# Side-chain edits in a minibinder against a helix-hairpin-helix domain

The starting design is a 94-residue helical minibinder, modelled with its third and fourth helices and a nearby loop against a largely helical face of its target. That target is a helix-hairpin-helix DNA-binding motif class 1 domain-containing protein from Polyangiaceae, possibly a single domain of it.

Target: MLDGGIADAEVPATAVLPDGRVVLNLASAEDLRRLPGIGPTKAAGILALRMKLKRFRKIEDLRRVKGIGRRSLERLRPLCVVDPP

Starting design: MRIRSIEEAREFAREGLRELEEALGKSADRRRLASLFSAVGFLKSISDDEVYDIVVENAESLRREVREAVRNKRDAEVFYVLFSELLRRLERLQ

In silico complex, binder last:
Amino acid sequence: MLDGGIADAEVPATAVLPDGRVVLNLASAEDLRRLPGIGPTKAAGILALRMKLKRFRKIEDLRRVKGIGRRSLERLRPLCVVDPP
Amino acid sequence: MRIRSIEEAREFAREGLRELEEALGKSADRRRLASLFSAVGFLKSISDDEVYDIVVENAESLRREVREAVRNKRDAEVFYVLFSELLRRLERLQ
Repeated sequence: MLDGGIADAEVPATAVLPDGRVVLNLASAEDLRRLPGIGPTKAAGILALRMKLKRFRKIEDLRRVKGIGRRSLERLRPLCVVDPP
Repeated sequence: MRIRSIEEAREFAREGLRELEEALGKSADRRRLASLFSAVGFLKSISDDEVYDIVVENAESLRREVREAVRNKRDAEVFYVLFSELLRRLERLQ
């Protein structure tokens, strides 16, 4: 760590878990674009919805994003968690 | 970043728009941008006062998203649309 004693400030901010799952309530647009079928438009929609809701409470909240239907949600479900474990 | 007033929120949105517009170029296609409004259409279901609260509560993260969108360009159009809507709503407040 070349940043010296501030390592804690940089490590825990990642929204991607060691197993690769994306933490929805921490994710940036760039993090969200890692998900299948999620391009810039859907990533911004997810962020905007998160801001309206204050936080996602369950992964099913994602269905409210235009272009994320039931089939897309099922593909995303194993790839995401709502909050850090 | 501490936003303490509606005018400060407007300045925040204007600054973000200037950065995004510069990254996109001045001749961004209005028709293409209009088609992206669907990505932020849920903002129509909330009041202008709620838009102010959202900007205040999310200023730091929104600034970070703008910086990234300017750098990688892929997100710049959609964040331009988002910030345009945020500013439009903030300008309706008194």

All structures and outcomes are computed rather than measured, with each effect inferred by comparing predicted interfaces.

The binder's helix 3 sets I54, N58 and L62 against target M51, while E57 forms a salt bridge with target K54. On helix 4, V78 meets target P40 and A44, F79 meets target A29 and L47, and D75 pairs with target R33. Loop residues F42, S45 and I46 gather around target K52, and S38 and A39 of helix 2 reach target K66 and T41, respectively. All edits are to the binder.

## 1. E65I

With E65I, the predicted association with the target seems to hold. In helix 3, E65 lies against target S28, A29 and L47 and hydrogen-bonds to the A29 backbone. Isoleucine cannot make that bond and keeps only L47. Elsewhere, binder F79 gains target A44, while binder I54 loses target M51. The gains and losses may roughly cancel, and the starting design remains the running best.

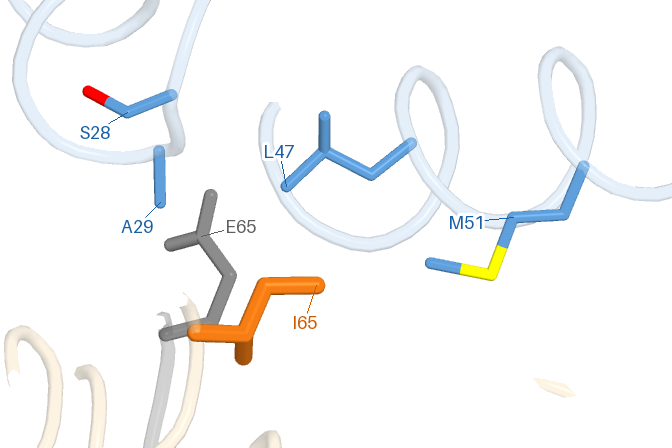
E65I near target S28, A29, L47 and M51, with the old side chain gray, the new one orange and target residues blue. Each close-up shows one of several predicted models, with close polar atoms joined by dashes; only those that persist from model to model count as bonds in the text.

## 2. V40A

The V40A variant's affinity is estimated to be far higher than that of the running best. Loop residue V40 has no consistent target contact, and alanine only grazes target K66, so direct contact explains little. The pose shifts, however: binder F42 moves from target A48 and K52 to T41, A44 and G45, and binder E65 leaves target S28. The smaller side chain may let the loop settle more favorably. V40A is carried forward.

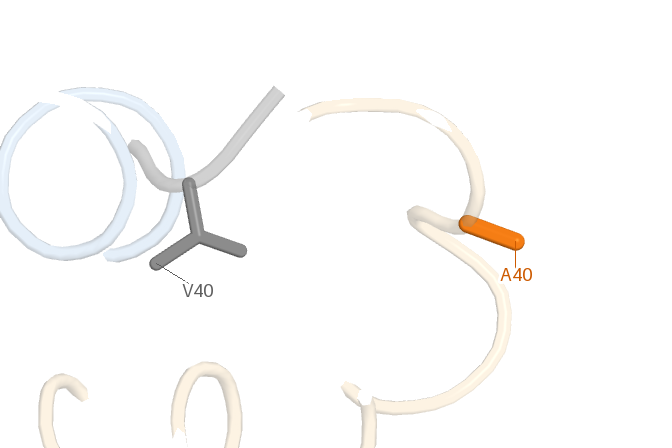
V40A, with the old binder overlaid on the new pose and no target residue near enough to draw.

## 3. F79L

F79L is predicted to loosen the binder's hold. From helix 4, phenylalanine spans target A29 and L47, whereas leucine reaches only A29. Binder L82 picks up target L47 and binder R74 meets target E30, but these contacts apparently do not replace the ring's broad hydrophobic surface. F79 stays.

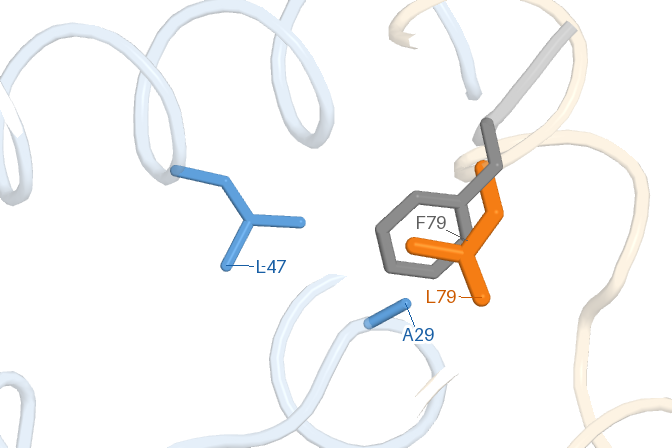
F79L beside target A29 and L47.

## 4. I46L and E50L

With I46L and E50L, the predicted association deteriorates sharply. In the running best, loop residue I46 rests against target A48 and K52, and E50 of helix 3 lies along that same lysine and forms a salt bridge with it. The variant cannot be placed reliably on the target, so its contacts are unknown. Losing the charge pair and reshaping the neighboring side chain are both plausible causes, and neither edit is kept.

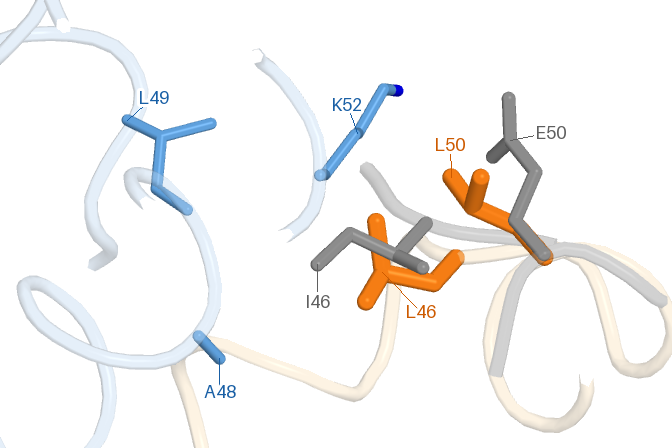
I46L and E50L near target A48, L49 and K52, with the variant overlaid on the earlier design's pose.

## 5. I54A and V81A

The I54A and V81A variant's affinity is estimated to be far below that of the running best. I54 in helix 3 covers target M51 and K52, while V81 in helix 4 touches target A44. After the edits, the binder adopts a different pose in which position 54 retains only M51 and position 81 has no lasting contact. Reduced hydrophobic packing probably accounts for the decline, though each edit's share is unresolved. Both are discarded.

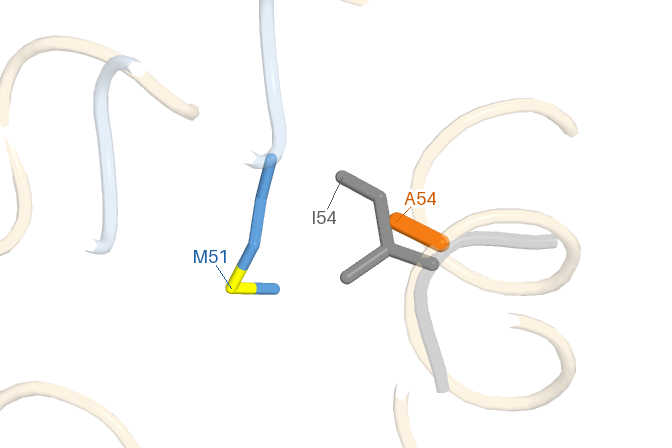
I54A beside target M51, with the old binder overlaid on the new pose.

## 6. A39E and L43A

Together, A39E and L43A are predicted to tighten the hold. In helix 2, A39 rests on target T41, and its glutamate replacement only brushes T41 and K66. In the loop, L43 contacts target A48, whereas alanine lightly touches target L49, R64, V65 and K66.

Elsewhere, binder F42 and L82 gain target A48, and binder S45 gains a hydrogen bond to target R64. F42 loses target T41, and binder D75 loses its salt bridge to target R33. The smaller residue may let the loop approach more closely, and glutamate may suit the basic surroundings, but neither edit can be credited alone. Both join V40A in the running best.

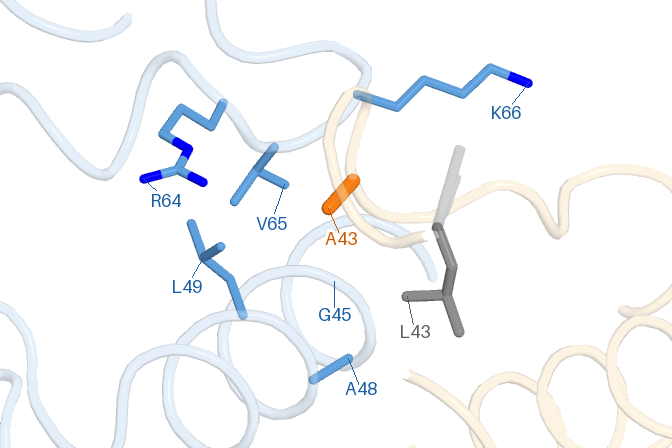
L43A among target G45, A48, L49, R64, V65 and K66.

## 7. N58Q

With N58Q, the modelled association seems to deteriorate. Both asparagine and glutamine contact target M51 from helix 3, and the only contact lost is a distant one, between binder L36 and target P40. The longer amide may fit less well beside the methionine, but the contacts give no clear cause. N58 is retained.

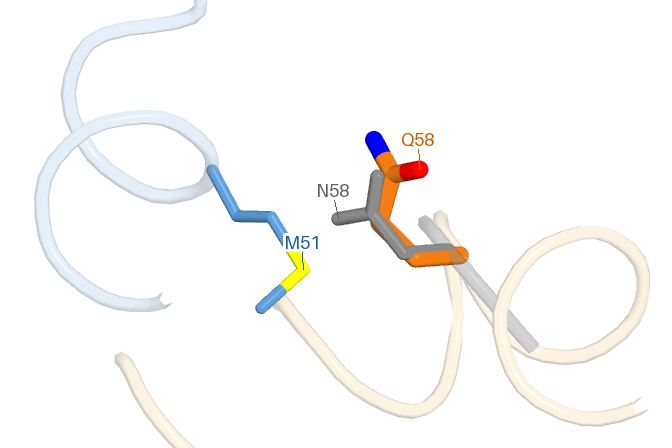
N58Q next to target M51.

## 8. L36N and N58Q

The affinity of the variant with L36N and N58Q is estimated to be lower than that of the running best. In helix 2, asparagine gives up the contact L36 makes with target P40, while Q58 again stays against target M51. Since N58Q alone is predicted to weaken binding, the result need not reflect any cost from L36N. The pair is dropped.

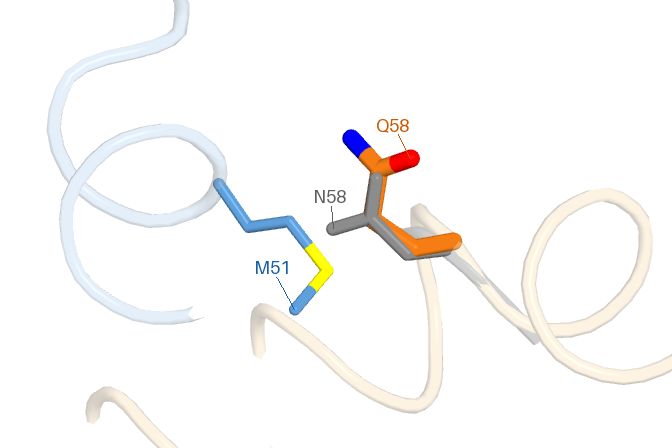
N58Q and target M51 in the design that also carries L36N.

## 9. F79V

F79V is predicted to make the hold much looser. Valine maintains neither of phenylalanine's contacts with target A29 and L47. Leucine, tried on an earlier running best, keeps A29 at a smaller cost, which suggests that this position needs reach as well as hydrophobic character. F79 stays.

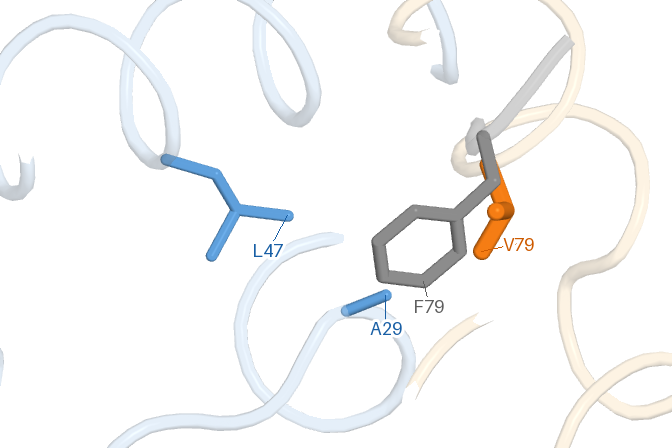
F79V opposite target A29 and L47.

## 10. L36N

With L36N alone, the computed association is essentially unchanged. Leucine's contact with target P40 gives way to a glancing one between asparagine and target T41. This helix 2 position therefore appears to contribute little, which points to N58Q as the main liability in design 8. The running best keeps L36.

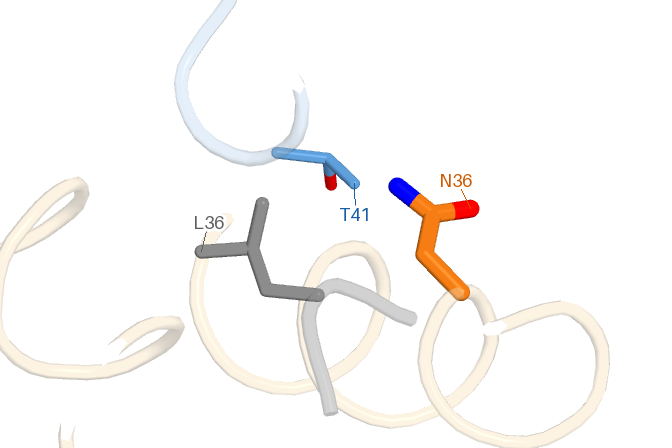
L36N near target T41, with the old binder overlaid on the new pose.

## 11. L62K

The L62K variant's affinity is estimated to be much lower than that of the running best. Lysine still touches target M51 from helix 3, as leucine does, so the contacts alone do not explain the drop. A likely reason is that a flexible, charged side chain replaces a branched hydrocarbon on a nonpolar patch, where shedding water is costly. The edit is not kept.

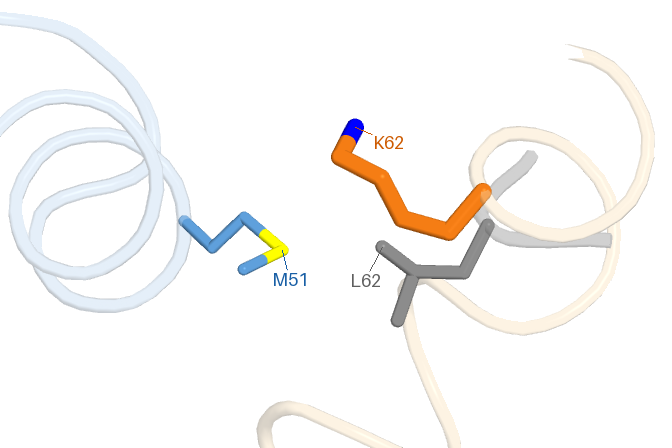
L62K against target M51.

## 12. V78F

V78F is predicted to loosen the hold greatly. V78 of helix 4 nestles among target A29, R33, P40, A43 and A44, but phenylalanine keeps only A29 and A43. Along the same helix, E77 loses target P40, V81 loses target A44, and L82 loses target A48. The ring is probably too large for this shallow hollow and props the helix away. V78 is retained.

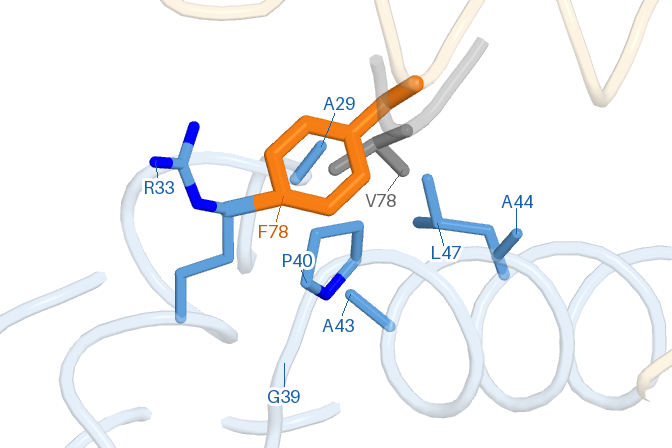
V78F among target A29, R33, G39, P40, A43, A44 and L47.

## 13. I54L and R74E

With I54L and R74E, the predicted association weakens. Leucine preserves the contacts of I54 with target M51 and K52. In helix 4, R74 hydrogen-bonds to target R33 through its backbone, although the two positive charges sit close together. Glutamate removes that repulsion and lies against R33, and binder D75 regains its salt bridge there, but the backbone bond disappears. That loss or leucine's different shape could be responsible. Neither edit is adopted.

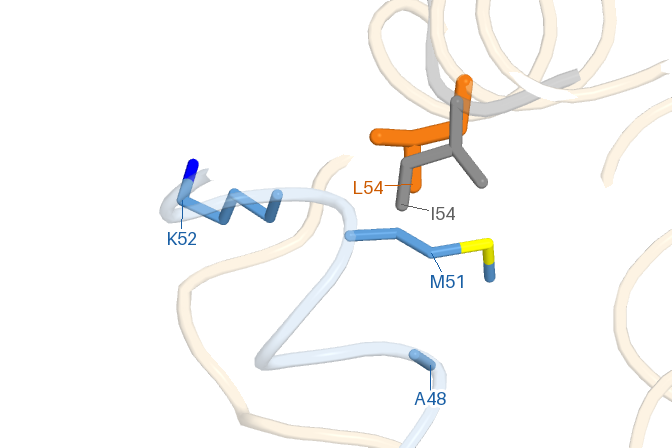
I54L near target A48, M51 and K52.

## 14. I46V and R74E

The affinity of the variant with I46V and R74E is estimated to fall below that of the running best. Valine still meets target A48 and K52 from the loop, though it has less surface to offer. Binder E74 and D75 both form salt bridges with target R33, and the backbone hydrogen bond is again absent. R74E is common to this design and the previous one, which makes it suspect, but it is not tested alone. Both edits are set aside.

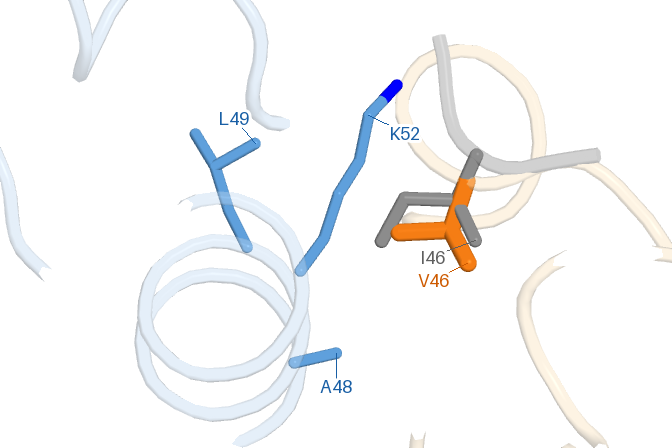
I46V near target A48, L49 and K52.

## 15. S45D

S45D is predicted to leave the hold neither tighter nor looser. Loop residue S45 hydrogen-bonds to target R64 and, through its backbone, to target K52. Aspartate keeps the backbone bond and forms salt bridges with both residues. The cost of stripping water from these charges may offset their attraction. S45 remains.

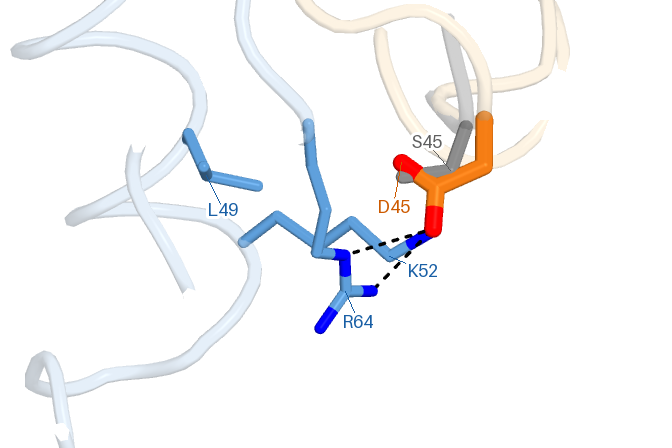
S45D near target L49, K52 and R64.

## 16. V78A

With V78A, the modelled association deteriorates severely. Alanine retains target P40 but loses A29, R33, A43 and A44, and a restored salt bridge between binder D75 and target R33 does not compensate. Taken with V78F, this suggests a closely sized site that alanine underfills and phenylalanine overfills. V78 stays.

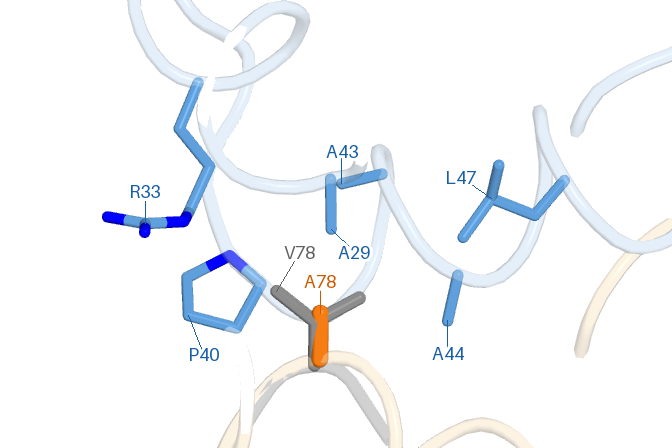
V78A among target A29, R33, P40, A43, A44 and L47.

## The best design

The best overall is design 6, which carries A39E, V40A and L43A. Its interface is modelled with confidence, and it is predicted to bind far better than the starting design.

Final design: MRIRSIEEAREFAREGLRELEEALGKSADRRRLASLFSEAGFAKSISDDEVYDIVVENAESLRREVREAVRNKRDAEVFYVLFSELLRRLERLQ

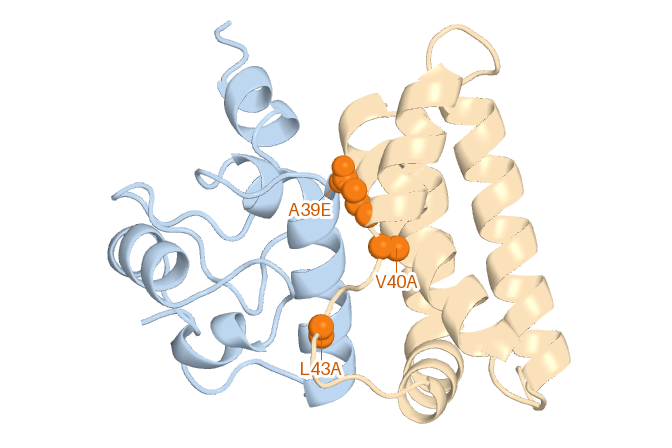
The final complex, with the target pale blue, the binder pale orange and side chains that differ from the start shown as orange spheres.

## What the target wants from a binder

The predictions favor closely fitted hydrophobic side chains on the target's helical face. Helix 4 needs a mid-sized residue such as V78 in the hollow lined by target A29, R33, P40, A43 and A44, and a large one such as F79 to reach target L47. Around target M51, nonpolar L62 and compact N58 are preferred. I54 and V81 appear to add packing, while I46 and E50 offer target K52 a nonpolar surface and a counter-charge, although these positions are tested only in paired edits.

In the loop, the predictions favor alanine at position 40, and alanine at 43 in combination with E39. The resulting loop hydrogen-bonds to target R64 through S45 and the backbone of K44. Binder positions 36, 45 and 65 tolerate the substitutions tried.

The changes to avoid are enlarging or shrinking V78, shortening F79, lengthening N58 and placing a positive charge at position 62. Extra salt bridges to target R33, K52 or R64 bring no predicted gain in these designs, so fit appears to be a better guide than added charge pairing.